Designing a minibinder against a bacterial DUF1642 protein

How does a small helical protein hold on to a surface covered in negative charge? That is the problem posed by our target, a bacterial DUF1642 domain-containing protein. The site mixes aspartates and glutamates with exposed methionines and aromatic rings, so a binder has to cover the greasy patches while leaving the neighbouring carboxylates either water or a partner. All the structures and outcomes here are computed predictions, and none has been measured in an experiment.

Here is the target sequence: MVMPVKIKDLVDEMEGQMDEYNKYLNKETGQIIMVSVEDLSVAEESEEEDDFSQYPEWQREALQEALDVIISGEKYVELPDKWEIHEYSIMERFCASIENDSISDALFSAIRGKGAFRRFKDTLHRYGIEQEWYRFYKEALTVIAIQWCEENGIVYEPEA

And here is the 63-residue starting binder: PSIKEILIEIATERIMELDEYIRRLRRRLAEAGGDDEELKAAIEDAKKRAYYLVKLIRALRRQ

A model of the two together, with the target as the first chain:
Amino acid sequence: MVMPVKIKDLVDEMEGQMDEYNKYLNKETGQIIMVSVEDLSVAEESEEEDDFSQYPEWQREALQEALDVIISGEKYVELPDKWEIHEYSIMERFCASIENDSISDALFSAIRGKGAFRRFKDTLHRYGIEQEWYRFYKEALTVIAIQWCEENGIVYEPEA
Amino acid sequence: PSIKEILIEIATERIMELDEYIRRLRRRLAEAGGDDEELKAAIEDAKKRAYYLVKLIRALRRQ
């Protein structure tokens, strides 16, 4: 009855940086939810049957969702965060994948030392290979997403 | 990309902008001693907008 998770949806959510939100897969519905850190803090101090009537109506559904995450932790699996993705490692692999030695050398030089991420992006732009990087990065995230699904017993469908 | 995918990308970007905006407003509120009703109202409005964009994304993905 639960719909399989689309890997593309997982990858899209993994790309975003949202310090004020945690993202979870609800294994019962197959839906990816976003819950604010603030709402989680409120829910951590709440009783299981709290109706959150002291909060505005627009926030009550979000608070109820946050409470469900706290109480029913086995239902939810937190999506891989930026620390688990290891973006610098992906950048290194991209640099190694470039067949043109001059471009590959420039990219490796760009990622050495402080400020690597900005110089890497500037170098991609200079050589006009931003789309190649985005495709490579998405493929790397796809591998991470699939591994995460398998490790957590999550049914998924292939990318379309 | 489909229209649905474009709309999800736009909504996601807007949520991230609102998130950053809320951080800036909270910093200003703290600098004002926590007692600025206009800043408090702006924070609540931004939170509300972000909440409805989250609901929009969820609805679009159910398609």
């Amino acid at each position: 009855m639960v719909m399989p998770v689309k890997i593309k949806d997982l990858v899209d959510e993994m790309e975003g940086q949202m310090d004020e939100y945690n993202k979870y897969l609800n294994k019962e519905t197959g839906q990816i939810i976003m819950v604010s850190v603030e709402d989680l803090s409120v829910a951590e101090e709440s009783e299981e049957e709290d109706d959150f009537s002291q909060y505005p109506e627009w926030q009550r559904e979000a608070l109820q969702e946050a409470l469900d995450v706290i109480i029913s932790g086995e239902k939810y699996v937190e999506l891989p965060d930026k620390w688990e993705i290891h973006e610098y490692s992906i950048m290194e692999r991209f640099c190694a994948s470039i067949e043109n030695d001059s471009i590959s050398d420039a990219l490796f030089s760009a990622i050495r030392g402080k400020g690597a991420f900005r110089r890497f992006k500037d170098t991609l732009h200079r050589y006009g290979i931003e789309q190649e990087w985005y495709r490579f990065y998405k493929e790397a995230l796809t591998v991470i997403a699939i591994q995460w699904c398998e490790e957590n017993g999550i049914v998924y469908e292939p990318e379309a | 990309p489909s229209i649905k995918e474009i709309l999800i990308e736009i909504a996601t970007e807007r949520i991230m902008e609102l998130d950053e905006y809320i951080r800036r407003l909270r910093r200003r509120l703290a600098e004002a001693g926590g007692d600025d009703e206009e800043l408090k109202a702006a924070i609540e409005d931004a939170k509300k907008r972000a909440y409805y964009l989250v609901k929009l994304i969820r609805a679009l993905r159910r398609q």

The binder meets the target with two helices. On the first, I15 and M16 lie against target M18, while R23 and R26 pair with target E20 and E38. On the second, K47, K48, Y51 and Y52 gather around target W58, and K55, R58 and R61 reach for more of the target's carboxylates. Each trial makes substitutions in the best design so far and is judged against it.

Trial 1 makes E44K and Y51E in the second helix, and predicted affinity falls sharply. Binder E44 only grazed target W58, but Y51 rested against target W58 and A62 and hydrogen-bonded to target E61. The variant cannot be placed reliably on the target. A carboxylate plausibly suits this partly greasy, partly acidic spot poorly, though we cannot separate the two substitutions.

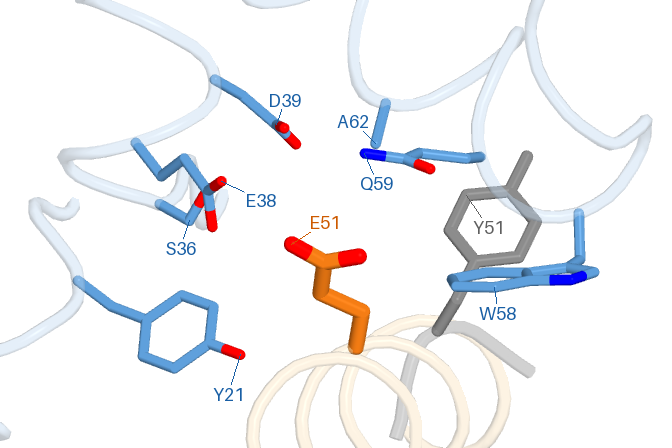
Y51E is shown with target Y21, S36, E38, D39, W58, Q59 and A62, with the old side chain gray, the new one orange and target residues blue, as in the other close-ups. Throughout, dashed lines are the polar contacts of just the one model drawn; only those that persist from model to model count as bonds in the text.

Trial 2 tries Y51N with Y52L. Predicted affinity holds steady, so we keep the starting design. The asparagine still touches target W58, although the contacts with target A62 and E61 go, and the leucine loses the hold that Y52 had on that tryptophan. Apparently neither tyrosine ring is indispensable.

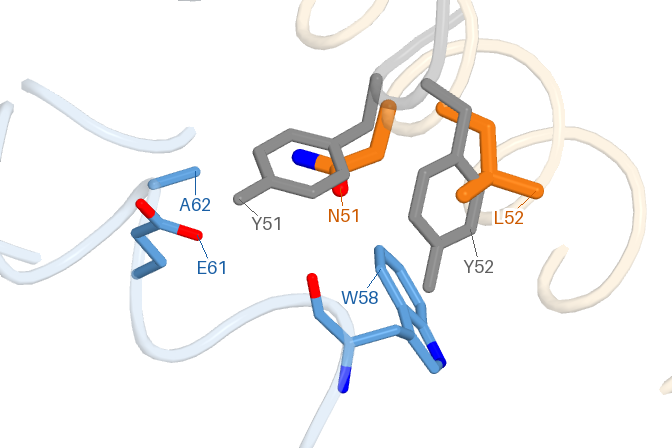
Y51N and Y52L are shown with target W58, E61 and A62.

In trial 3, M16E and Y52R leave predicted affinity about the same. The glutamate lies against target M18 as the methionine did, perhaps using the hydrocarbon part of its side chain. The arginine finds no lasting partner, so again position 52 gives up target W58 at no evident cost.

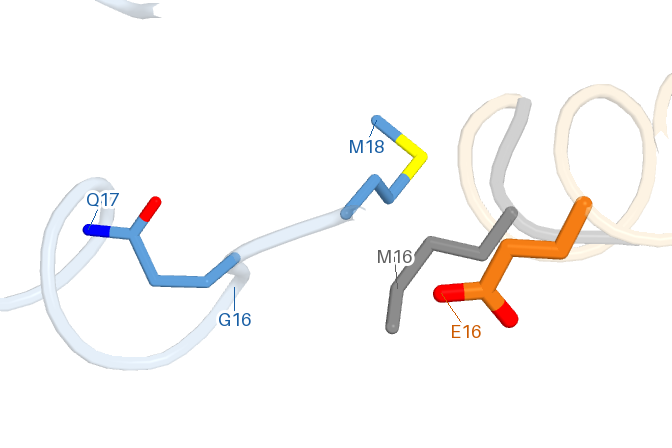
M16E is shown with target G16, Q17 and M18.

Trial 4 combines R58I and R61H near the end of the second helix, and predicted affinity hardly moves. Position 58 trades its salt bridge to target E65 for glancing contact with target I32, I33 and M34. Position 61 trades bridges to target D9 and E13 for a hydrogen bond and packing with E13. Salt bridges often contribute little where water competes for both partners, which may be the case here.

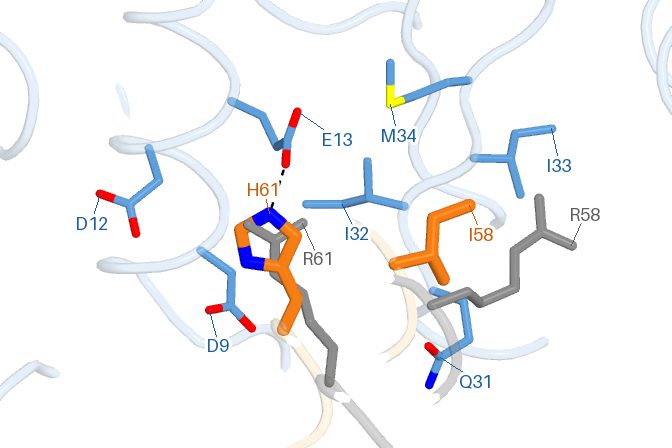
R61H and R58I are shown with target D9, D12, E13, Q31, I32, I33 and M34.

With Y52M and R61Y in trial 5, predicted affinity is essentially unchanged. Position 52 lets go of target W58. The new tyrosine lies along target D9 and E13 as the arginine did, with a hydrogen bond to E13 in place of the ionic pairing.

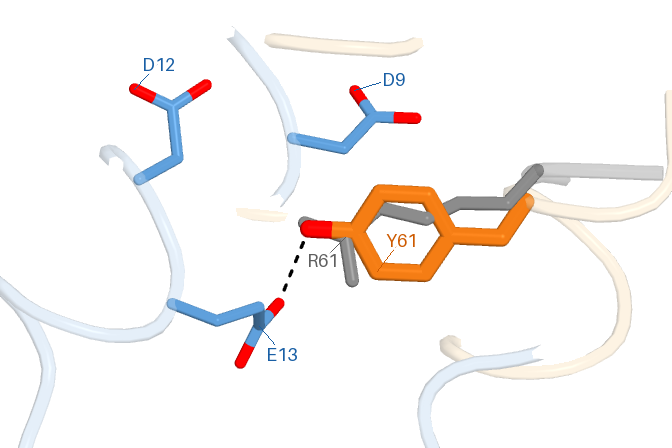
R61Y is shown with target D9, D12 and E13.

Trial 6 makes Y51E and K55E, and predicted affinity falls. Both original residues engaged target E61, the tyrosine through a hydrogen bond and the lysine through a salt bridge. No dependable bound arrangement emerges for the variant, but repulsion between the new glutamates and that acidic target helix is a reasonable inference.

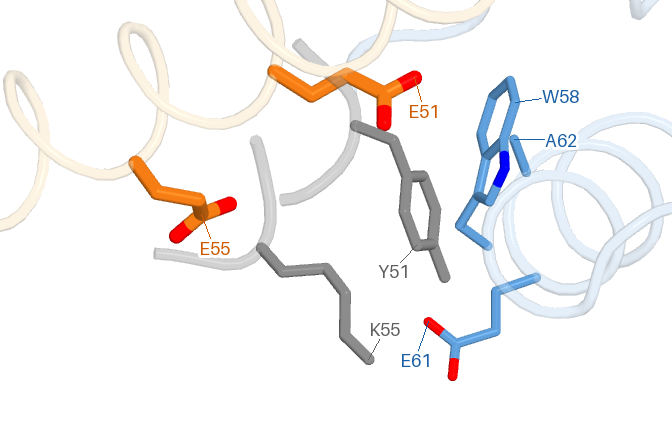
Y51E and K55E are shown with target W58, E61 and A62.

Trial 7 pairs R23D with R58I, and predicted affinity stays level. Binder position 23 now presents a negative charge to target E20, its former salt-bridge partner, while the isoleucine gives up target E65 and just brushes target I32 and M34. New contacts, binder T12 with target M18 and binder V54 with target Y21, may compensate.

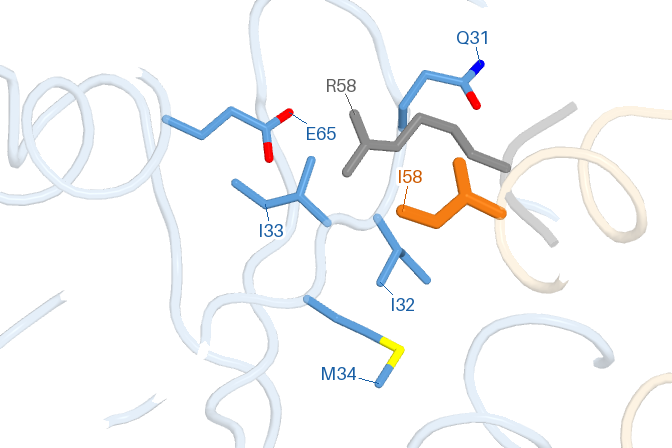
R58I is shown with target Q31, I32, I33, M34 and E65.

In trial 8 we have E44D and Y51R, and predicted affinity falls. Binder E44 was marginal to the interface, whereas Y51 engaged target W58, E61 and A62. The variant's placement is too uncertain to read contacts from. Since asparagine is tolerated at 51 while variants with glutamate or arginine suffer, this position may dislike charge of either sign, although it is never changed alone.

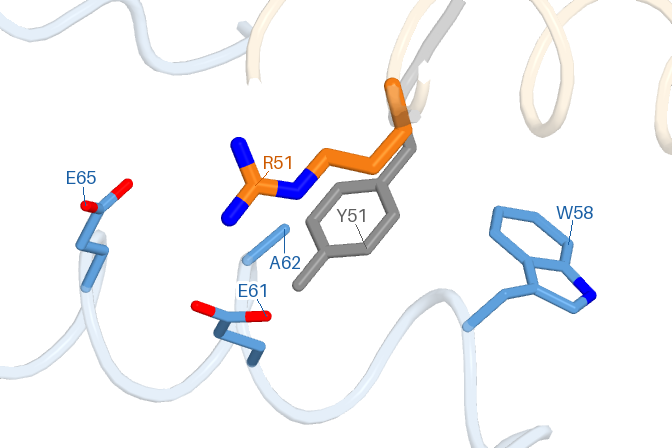
Y51R is shown with target W58, E61, A62 and E65.

Trial 9 introduces E5W and Y52H, with no real change in predicted affinity. Near the start of the first helix, position 5 moves from target K8 to lie against target D9 and D12, and the histidine fails to retain target W58. A large ring may have little to gain against carboxylates.

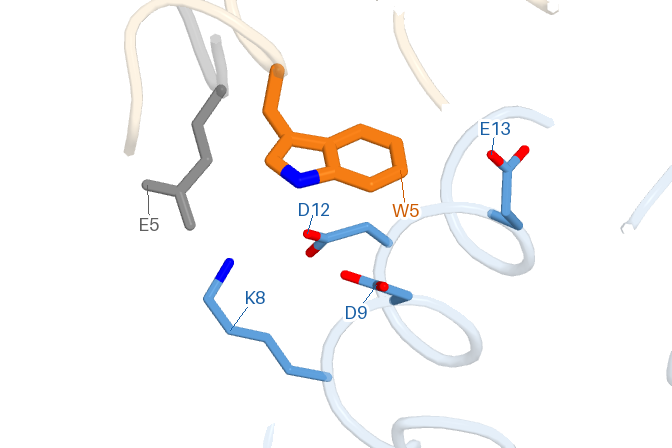
E5W is shown with target K8, D9, D12 and E13.

Trial 10, K48V with R58Y, leaves predicted affinity about where it was. The valine keeps the lysine's contact with target W58. The tyrosine abandons the salt bridge to target E65, settles on target I33 and hydrogen-bonds to the backbone of target M34. That looks like an even exchange, and the starting design remains the best design so far.

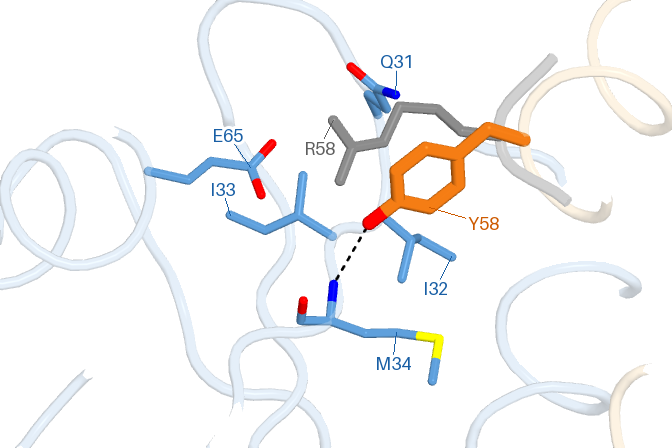
R58Y is shown with target Q31, I32, I33, M34 and E65.

Trial 11 makes D19H and K48E, and predicted affinity rises sharply. On the first helix, binder D19 pressed a negative charge against target E20. The histidine keeps that contact without the repulsion, and also touches and hydrogen-bonds to target Y21. On the second helix, E48 lies against target W58 as the lysine did, while V54 gains target Y21 and R58 gains target I33. The chemistry at 19 is an attractive explanation, but the gain belongs to the pair, and we carry both forward.

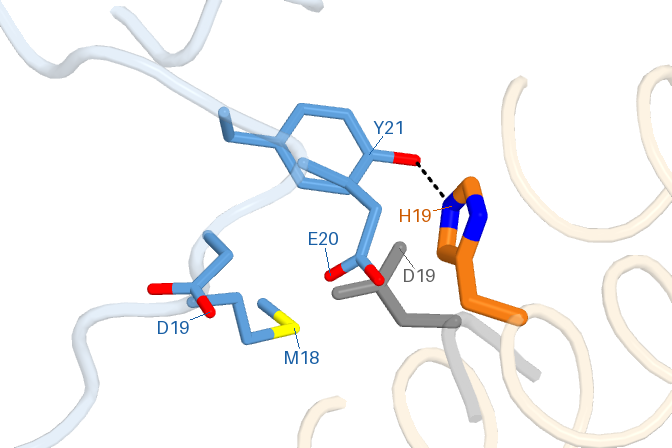
The binder's D19H is shown with target M18, D19, E20 and Y21.

On that new background, trial 12 makes E48W and R61Y. Predicted affinity falls. The tryptophan still meets target W58, and the tyrosine lies against target D9 and E13 but lacks the salt bridges that R61 makes here to target D12 and E13. R61Y was tolerated in trial 5, so bulk at 48 may be the trouble, or the arginine may matter more in this design.

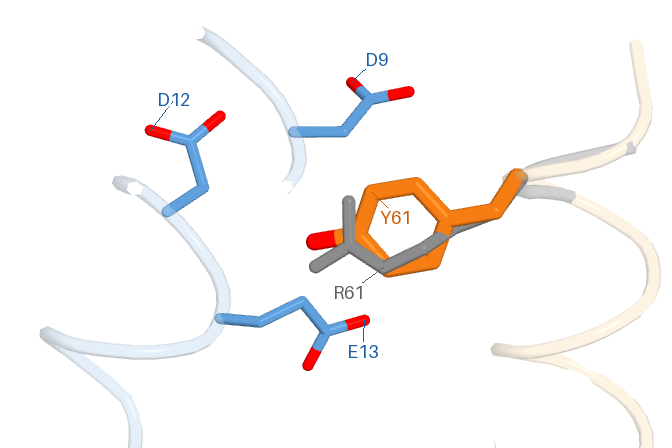
R61Y is shown with target D9, D12 and E13.

With M16E and H19F in trial 13, predicted affinity falls. Position 16 stays against target M18. Phenylalanine still touches target E20 and Y21 but cannot make the histidine's hydrogen bond, and binder R61 loses its bridge to target D12. Because M16E was tolerated earlier, we can suspect that position 19 needs a polar group as well as a ring.

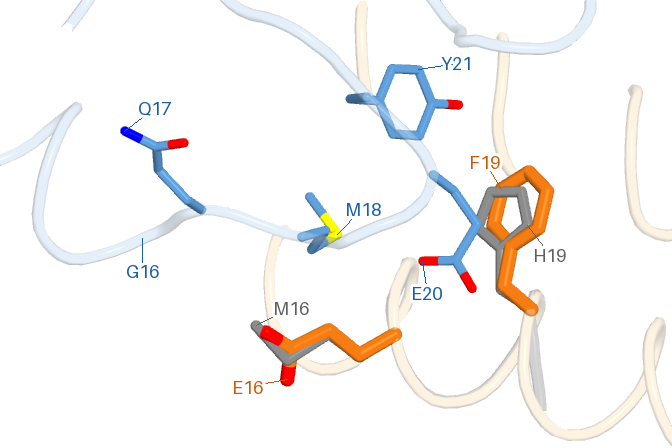
H19F and M16E are shown with target G16, Q17, M18, E20 and Y21.

Trial 14 brings D45A and R49Q, and predicted affinity is much the same. Neither of these second-helix positions makes lasting contact with the target, before or after. The trial 11 design stays in place.

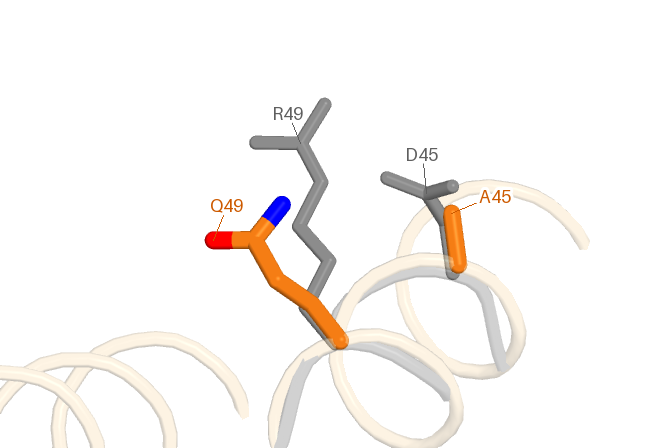
D45A and R49Q are shown, with no target residue near enough to draw.

Trial 15 combines T12Y and Y52M, and predicted affinity rises. The short threonine on the first helix scarcely reached target G16 and M18. Tyrosine lies against target E13, M18 and M34 and hydrogen-bonds to target E13 and K23, and a ring with a polar tip seems well suited to methionines bordered by charges. Meanwhile M52 only skims target W58, and binder Y51 touches target E61 without its former hydrogen bond. The contacts point toward Y12, though no variant isolates it, and both substitutions join the best design so far.

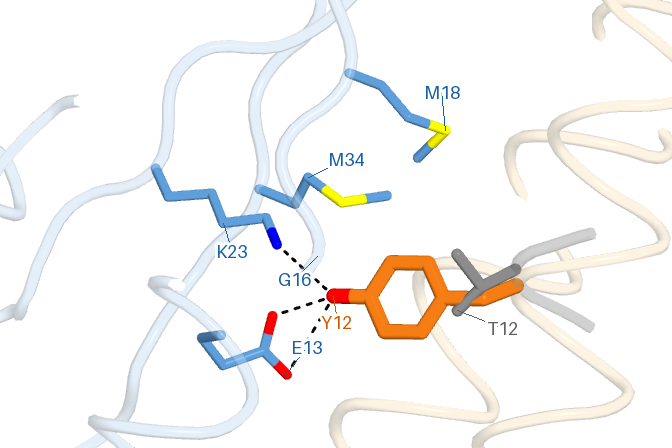
T12Y is shown with target E13, G16, M18, K23 and M34.

In trial 16, K47M and R58E produce no appreciable shift in predicted affinity. The methionine keeps target W58 but loses the bridge to target E38. The glutamate stays on target I33 and hydrogen-bonds to the backbone of target M34, despite the like charge of target E65 nearby. Binder K55 switches from target E61 to E65, which may soften that repulsion. Neither substitution is kept.

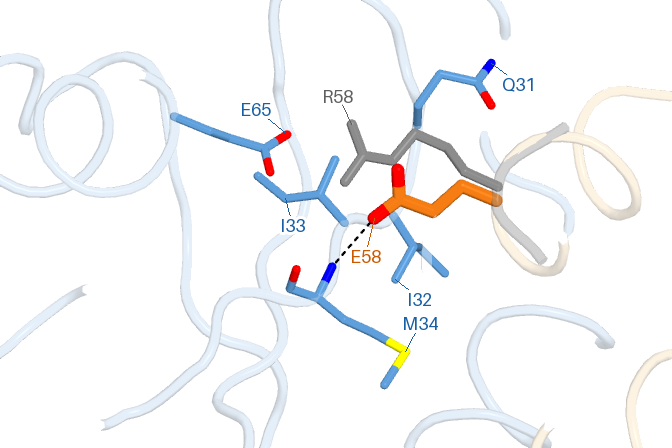
R58E is shown with target Q31, I32, I33, M34 and E65.

Trial 17 makes K55D and R58K, and predicted affinity falls. The aspartate loses the bridge to target E61 and finds no replacement, while the lysine retains target E65 but leaves target I33. Binder Y51 shifts from target E61 toward target D39 and Q59, and binder R61 loses its bridge to target D9. Given how much position 58 tolerates, the charge reversal at 55 is the likelier cause.

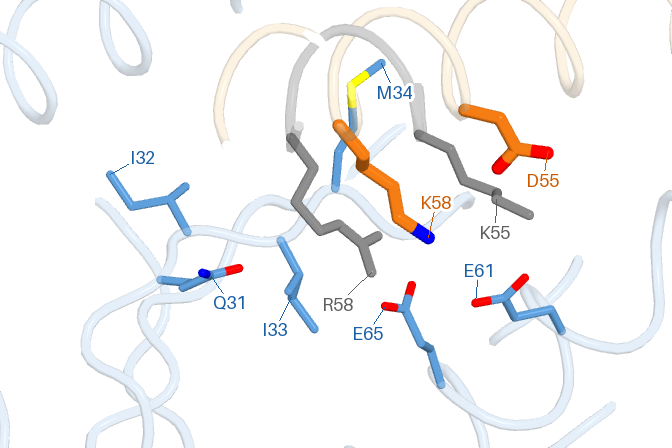
R58K and K55D are shown with target Q31, I32, I33, M34, E61 and E65.

The best design overall is therefore the one from trial 15. It carries T12Y, D19H, K48E and Y52M, its interface is modelled with confidence, and its predicted affinity is far above that of the start.

Here is its sequence: PSIKEILIEIAYERIMELHEYIRRLRRRLAEAGGDDEELKAAIEDAKERAYMLVKLIRALRRQ

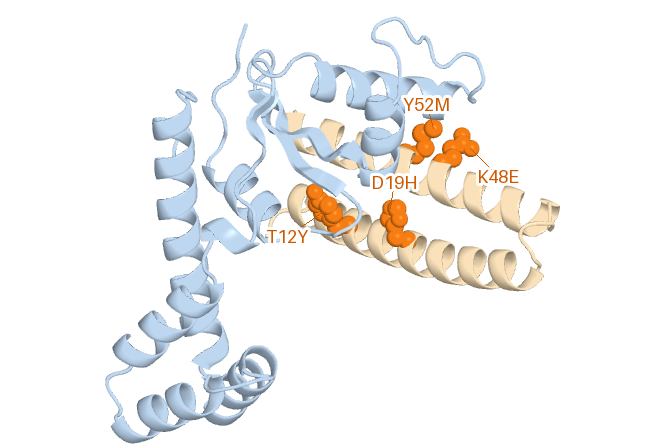
The whole final complex is shown with the target pale blue, the binder pale orange and the side chains that differ from the start as orange spheres.

So what does this target want from a binder? On the first helix, the predictions favor rings that both pack and hydrogen-bond: tyrosine at 12, spanning target M18 and M34 and reaching target E13 and K23, and histidine at 19 against target E20 and Y21. Binder I15 and V54, which are never varied, add nonpolar cover to the same patch. On the second helix, they favor an uncharged residue at 51 beside target W58 and a lysine at 55 facing target E61 or E65. Glutamate at 48 and arginine at 61 are reasonable to keep, while binder positions 52 and 58 accept a wide range of side chains.

Because the substitutions come in pairs, the warnings are inferences too. The predictions argue against charge at binder position 51, an acid at 55, aspartate or phenylalanine at 19, and possibly tryptophan at 48. Acidic as this target is, several salt bridges can go at little predicted cost, and the favored designs are those that cover its nonpolar patches while hydrogen-bonding to the polar groups around them.